The starting design is a 64-residue minibinder that lays two helices against the strands and loops of a single-stranded DNA-binding protein from Chloroflexota. All structures and binding effects here are computed, not measured, and may be mistaken.

Target: MYHKIIIIGNLGGDPQMRYTQTGVPVTSFSVASNRRWTNQDGSPGEETIWFRISAWRNLAETCNKYLSKGRQVYIEGRLNPDPQTGGPRLWTGNDGQTRASFEVTALEVKFLGGRGDTGGFAGETGMAAPEEGDITEDEIPF

Starting design: QNYMDDLETYRDMLIELVFLLRKEKAGTLTPDEAYFMGSVIGNIRVYYELLQEYIREERARRNQ

The predicted pose of the binder on its target:
Amino acid sequence: MYHKIIIIGNLGGDPQMRYTQTGVPVTSFSVASNRRWTNQDGSPGEETIWFRISAWRNLAETCNKYLSKGRQVYIEGRLNPDPQTGGPRLWTGNDGQTRASFEVTALEVKFLGGRGDTGGFAGETGMAAPEEGDITEDEIPF
Amino acid sequence: QNYMDDLETYRDMLIELVFLLRKEKAGTLTPDEAYFMGSVIGNIRVYYELLQEYIREERARRNQ
């Protein structure tokens, strides 16, 4: 039995690195994969799929070093479903709401365009880039 | 990424799982640690499969 998932998307927030009891780094971050279309009545449609990415050891260090909020990324990995349901994992966010998460173990990561290239209109938004304490966990869906 | 690095990572995932399970039994597991434990379990599954692929490939090579 086998599966592979390929994701191209943008980080919802800066990666977070932690260490295991034995000192092994683990980096986690959220990635949004967005789809847009036009309905038959001319109205806009949009769908966003959120993934929670885990990277371990050397890949964790690389992700933590080179990724930041808004960065576009290519990820190849494996889904980590809820073992009892086979579906997405449930968790409680910082706002107290229960959320579903598609967990992915990253096996390969490619860093695509930077925040200024893919994450927004930095020149058009002026100096309001989130450069200091502007980013909070409330802005990250999970 | 190579077989030995993946094996060591797998070992460290198992050690971490034991640590988190001991905290759960002791009643000291935080909600963040509970979520992390689920992620560790999922990653153990992935790395087990990767190691099995290496073993199958090595056995096929030896039989040639």

On binder helix 1, T9 and M13 rest on target W56, D12 forms a salt bridge with target R57, and E16 and F19 meet target T20 and Q21. On helix 2, Y35 and S39 hydrogen-bond to target R89 and E103, N43 to target W56 and T105, and L50 lies against target L107. Each mutant is built on and compared with the parent, the best design so far.

Swap in G42T+L50Y and the binder ends up weaker in the prediction. On helix 2, T42 rests against target N80, which glycine only grazed, and Y50 keeps leucine's contact with target L107. Binder Y35 loses target W91 and S101, so the added bulk may nudge the helix out of place.

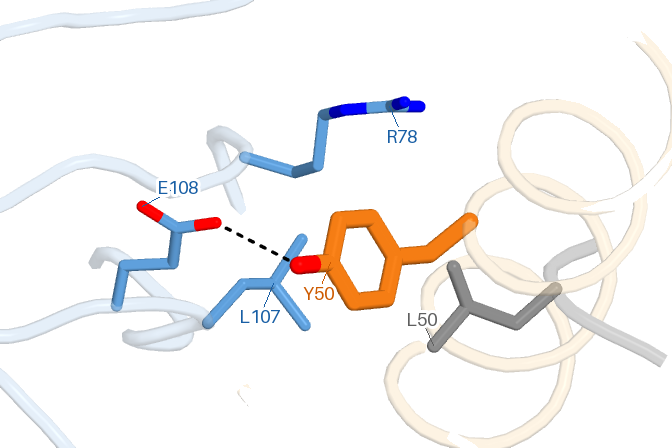
Binder swap L50Y, with the old side chain gray, the new one orange, and target R78, L107 and E108 blue. Only one of the repeated predictions is pictured each time, with dashes for its possible hydrogen bonds; the discussion ignores those that don't recur across predictions.

Applied to the parent, R22E+N43P+L50V is predicted to disfavor binding. P43 still touches target T105 but loses asparagine's hydrogen bonds and its contact with target W56. Proline also lacks the backbone NH a helix relies on, making it a likely culprit. Binder V50 only brushes the target, and position 22 has no lasting contact either way.

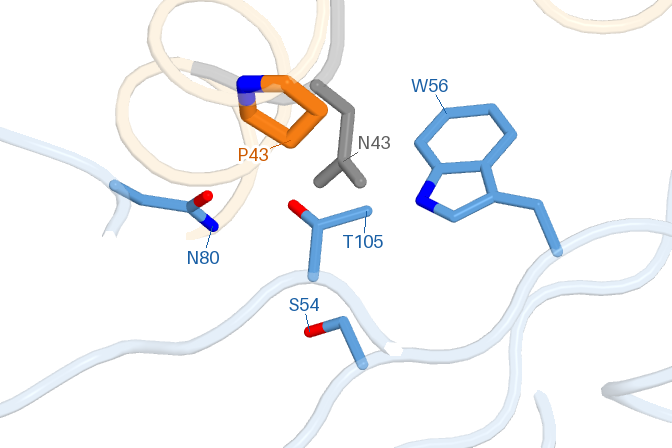
Binder swap N43P beside target S54, W56, N80 and T105.

Variant M13Y+E16L+R45W behaves as a severely compromised binder in the model. No reliable placement emerges, so the new contacts are unknown. Leucine cannot reproduce the hydrogen bond from binder E16 to the backbone of target Q21, and tyrosine may crowd target W56 where methionine fitted, but neither effect is isolated.

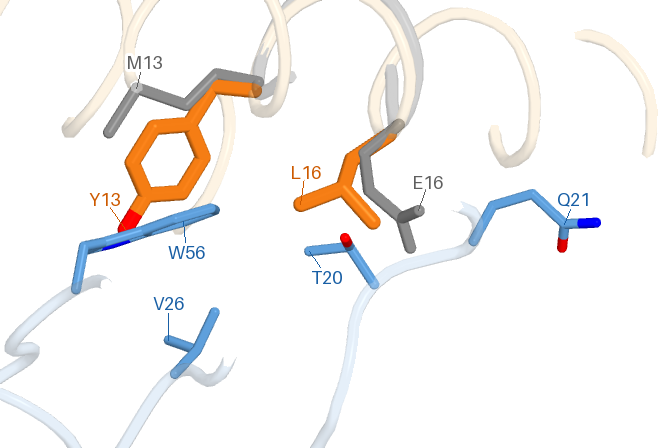
Binder swaps E16L and M13Y, laid onto the parent's pose, with target T20, Q21, V26 and W56.

F19I+Y35S+V46R in the binder greatly weakens predicted binding. Binder Y35 spanned target R89, W91, S101 and E103, whereas serine hardly reaches even R89, and binder S39 loses its bond to that arginine too. The missing ring is a plausible cause, although binder R46, while gaining target H3 and L79, also brings positive charge beside target R78. Binder I19 stays on target Q21.

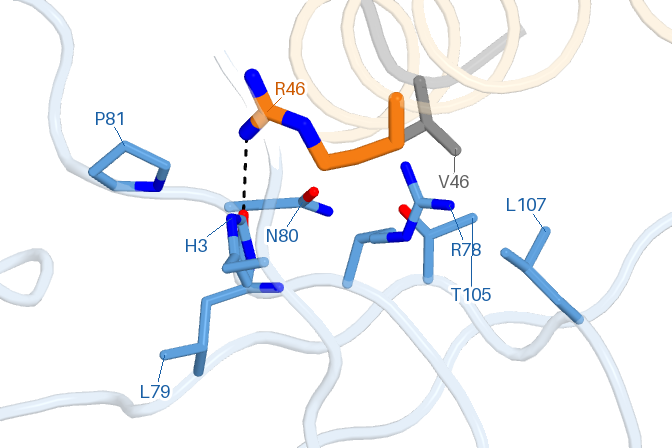
Binder swap V46R among target H3, R78, L79 and T105.

Next is Q1S+S39T+R56E. Predicted verdict: an improved binder, and the new parent. On helix 2, T39 keeps serine's hydrogen bond to target R89 but drops the one to target E103. Binder S1 gives up a faint touch on target L107, and binder position 56 remains unengaged. These contacts do not explain the gain.

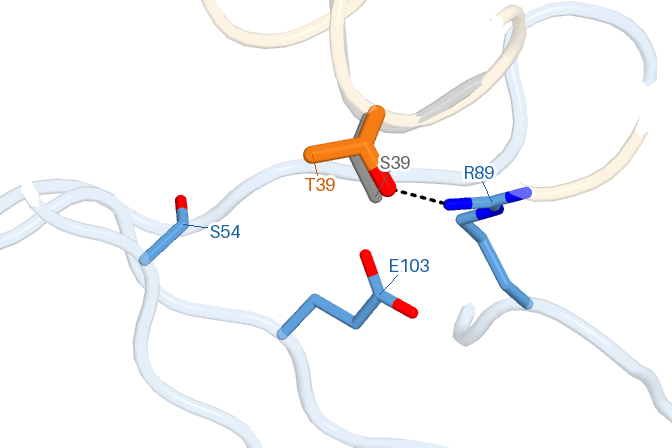
Binder swap S39T with target S54, R89 and E103.

Model output for T9F+E49Q: improved binding, so both swaps carry forward. Binder F9 trades a hydrogen bond to target R57 for packing across target V24, W56 and R57. That arginine now pairs with binder D5 and D6 instead of D12 and escapes the like charge of binder R11. These changes may outweigh the salt bridge to target R78 that binder position 49 gives up.

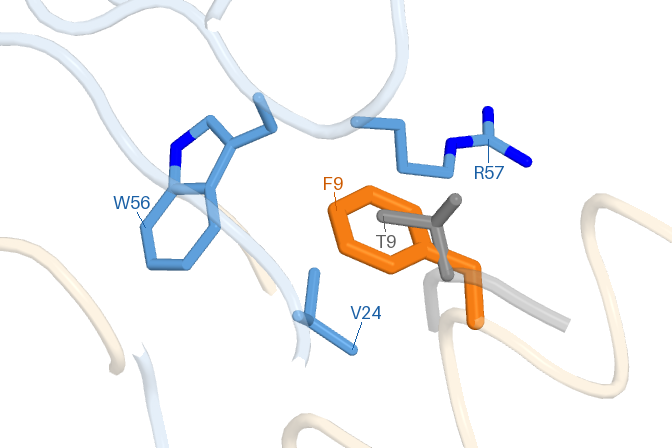
Binder swap T9F with target V24, W56 and R57.

Swap in D12Y+N43H and predicted binding ends up far weaker. Binder Y12 adds target T22 to its contact with V24, and binder H43 adds target T105 to W56. However, binder D5 and Y35 lose hydrogen bonds to target R57 and S101, respectively. The rings may be too large to let the helices seat as before.

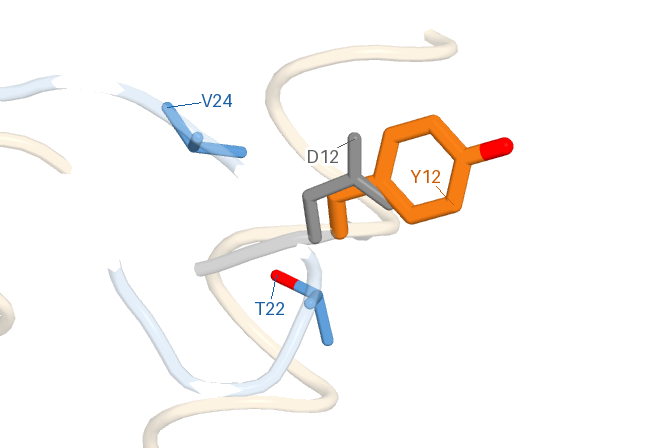
Binder swap D12Y beside target T22 and V24.

Applied to the parent, D12S+M13F+Q49F strongly disfavors computed binding. Binder F13 keeps target W56 but loses V24, which binder S12 now only skims, and binder F49 remains marginal near target R78. Contacts also rearrange along helix 2. A rigid ring may fit position 13 less well than flexible methionine, consistent with the earlier mutant carrying M13Y.

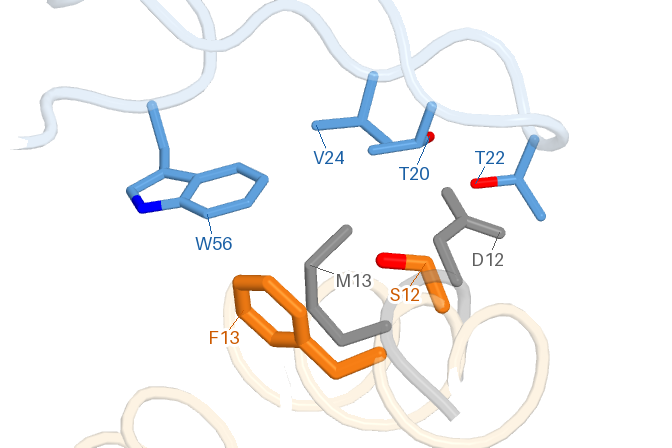
Binder swaps M13F and D12S with target T20, T22, V24 and W56.

Variant F9A+L50A is modelled as a compromised binder. A9 retains target R57 but no longer covers target V24 or W56, and the arginine returns to binder E8, R11 and D12. Binder A50 still meets target L107. Both swaps remove nonpolar surface, a possible cost that this mutant cannot assign to either.

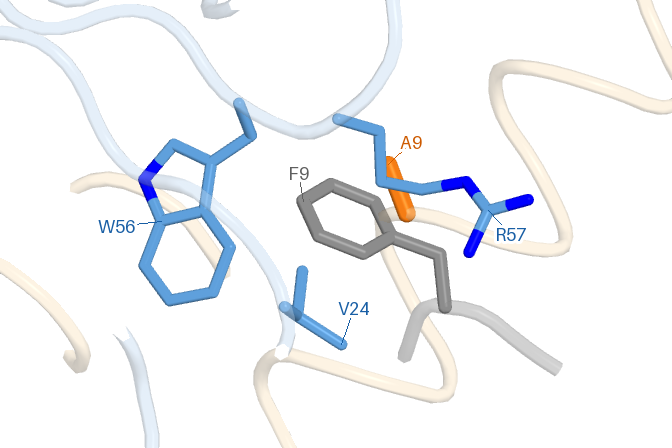
Binder swap F9A with target V24, W56 and R57.

M13T+Y35W+T39Y in the binder sharply weakens predicted binding, and the complex has no dependable arrangement. In the parent, binder Y35 and T39 both hydrogen-bond to target R89 and E103 from adjacent helical turns. Enlarging both probably overfills that site, while the shorter T13 may fail to reach target V24 and W56.

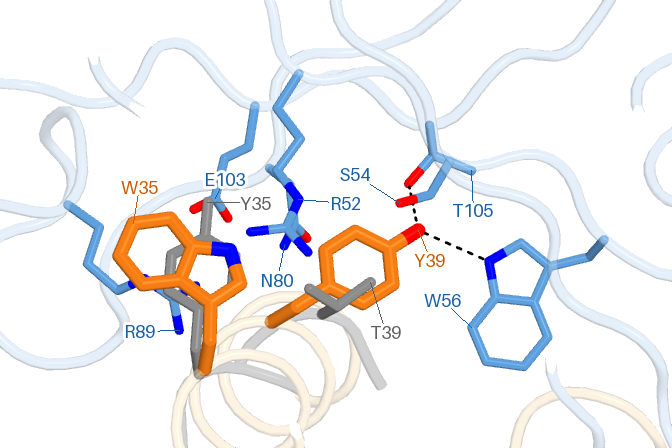
Binder swaps Y35W and T39Y with target R52, S54, R89 and E103.

For D12S+R45F, the computed verdict is an equivalent binder, and the parent stays. Binder S12 loosens its contact with target V24, and F45 loses arginine's glancing touch on target P81 and P83. Binder F36 and L50 gain some packing. Unless the effects cancel, D12S is tolerated, which points to M13F or Q49F in the earlier mutant that shared it.

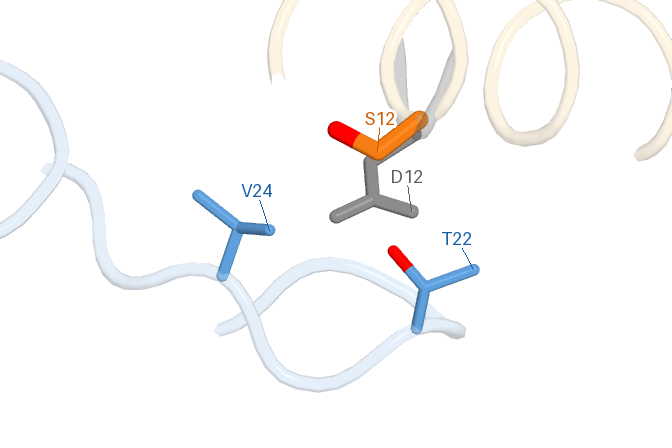
Binder swap D12S beside target T22 and V24.

Model output for D5W+N43Y+Q49Y: heavily impaired binding. Binder W5 loses the backbone hydrogen bond to target R57, as binder Y47 loses its own bond there, and Y49 finds no stable partner. Binder Y43 lies on target W56 and T105, as histidine did. Again a ring at 43 adds contact in a poorer mutant, suggesting limited room.

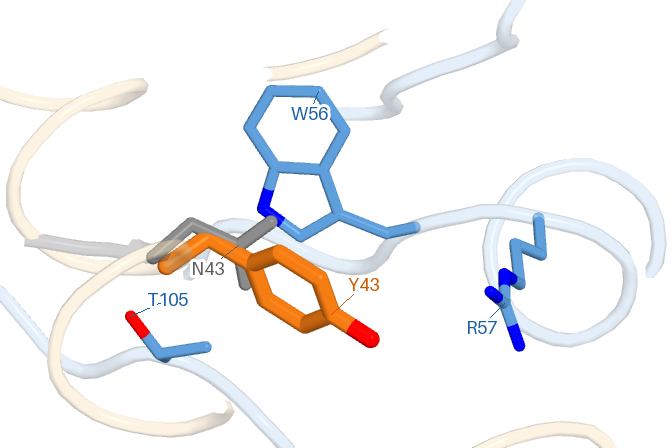
Binder swap N43Y with target W56, R57 and T105.

Swap in F9M+N43K+R45K and the binder is expected to be much weaker. M9 keeps target W56 and R57 but loses V24, and binder K45 makes no lasting contact. Binder K43 hydrogen-bonds to target T105, yet the whole binder shifts and E16 loses the backbone of target Q21. Accommodating the long lysine may be what displaces it.

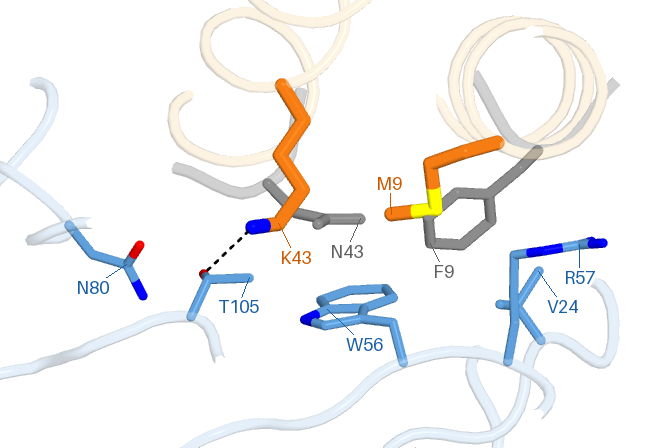
Binder swaps F9M and N43K with target V24, W56, R57, N80 and T105.

Applied to the parent, F9G+Y47L is predicted to be about neutral and is not kept. Both new residues merely graze target R57, giving up the packing of binder F9 and the hydrogen bond of binder Y47. The contacts do not explain this tolerance. It suggests that the ring at 9 is dispensable, and that L50A may have mattered in F9A+L50A.

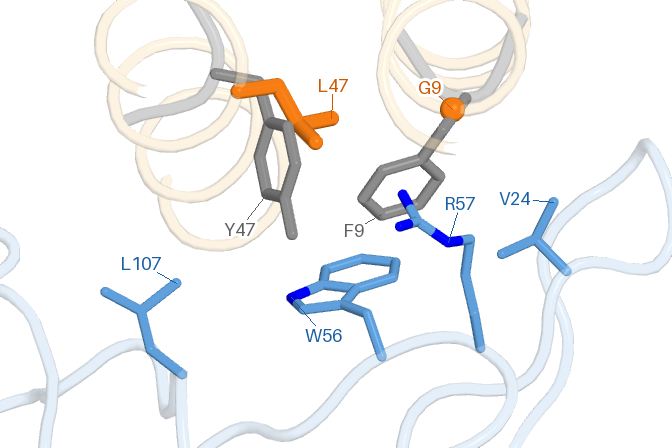
Binder swaps F9G and Y47L with target V24, W56, R57 and L107.

Variant S1Q+F19H+L50V behaves as a poorer binder in the prediction. On helix 1, H19 still lies against target Q21, but with a smaller, more polar ring. Binder V50 loses leucine's light touch on target R78 and L107, and position 1 stays free. Poorer packing at 19 or 50 could account for the drop.

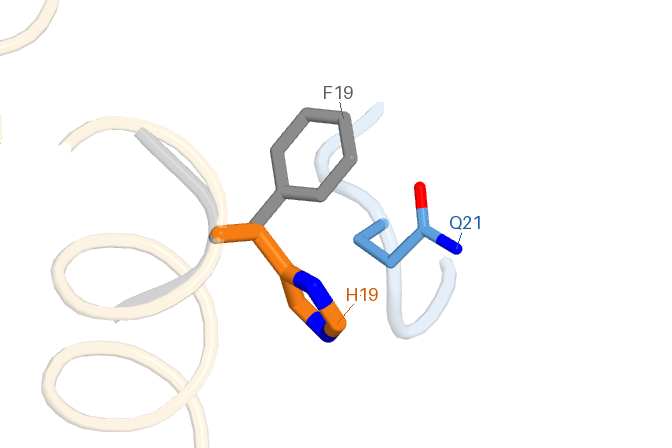
Binder swap F19H beside target Q21.

F9T+R45A+L50V in the binder strengthens predicted binding, and this mutant becomes the parent. T9 restores its hydrogen bond to target R57, which forms salt bridges with binder E8 and D12. Binder A45 settles on target P81 and V50 on target L107, where the longer side chains made only slight contact. Helix 2 may now sit more snugly, though no swap is isolated and L50V also appears in poorer mutants.

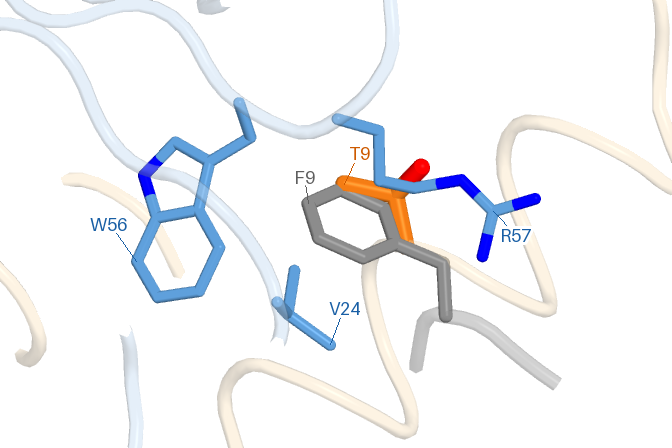
Binder swap F9T with target V24, W56 and R57.

This last mutant is the best overall, with a confidently modelled interface and far better predicted binding than the start. It differs from the start by Q1S+S39T+R45A+E49Q+L50V+R56E.

Final design: SNYMDDLETYRDMLIELVFLLRKEKAGTLTPDEAYFMGTVIGNIAVYYQVLQEYIEEERARRNQ

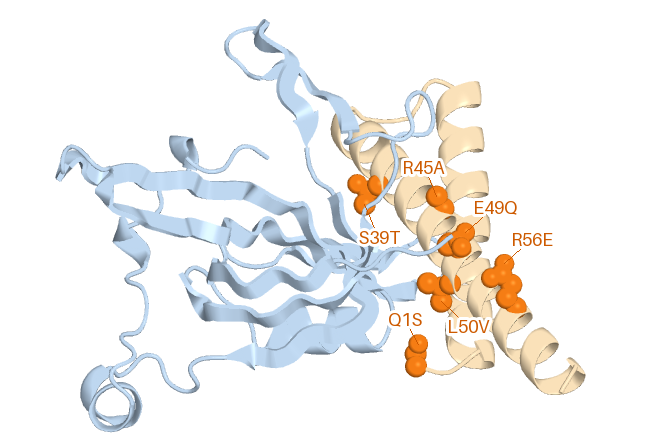
The final complex, with the target pale blue, the binder pale orange, and side chains that differ from the start as orange spheres.

The predictions favor a binder that surrounds target W56 with modest or flexible side chains: T9, M13, V40 and N43, whose compact amide hydrogen-bonds to target S54, W56 and T105. Binder Y35 and a small hydroxyl side chain at 39 suit the charged patch at target R89 and E103. Acidic binder residues meet the target's arginines, with E8 and D12 at R57, D32 at R18 and E53 at R78, while binder E16 and F19 hold target Q21. Small nonpolar residues at binder 45, 46 and 50 fit target P81, T105 and L107, and position 9 accepts quite different sizes.

The predictions disfavor mutants with proline, rings or lysine at binder 43, rings at 13, a replacement for Y35, or a loss of E16 or F19. Because swaps always came in groups, these preferences are inferences, but together they favor compact side chains and matched polar partners over added bulk.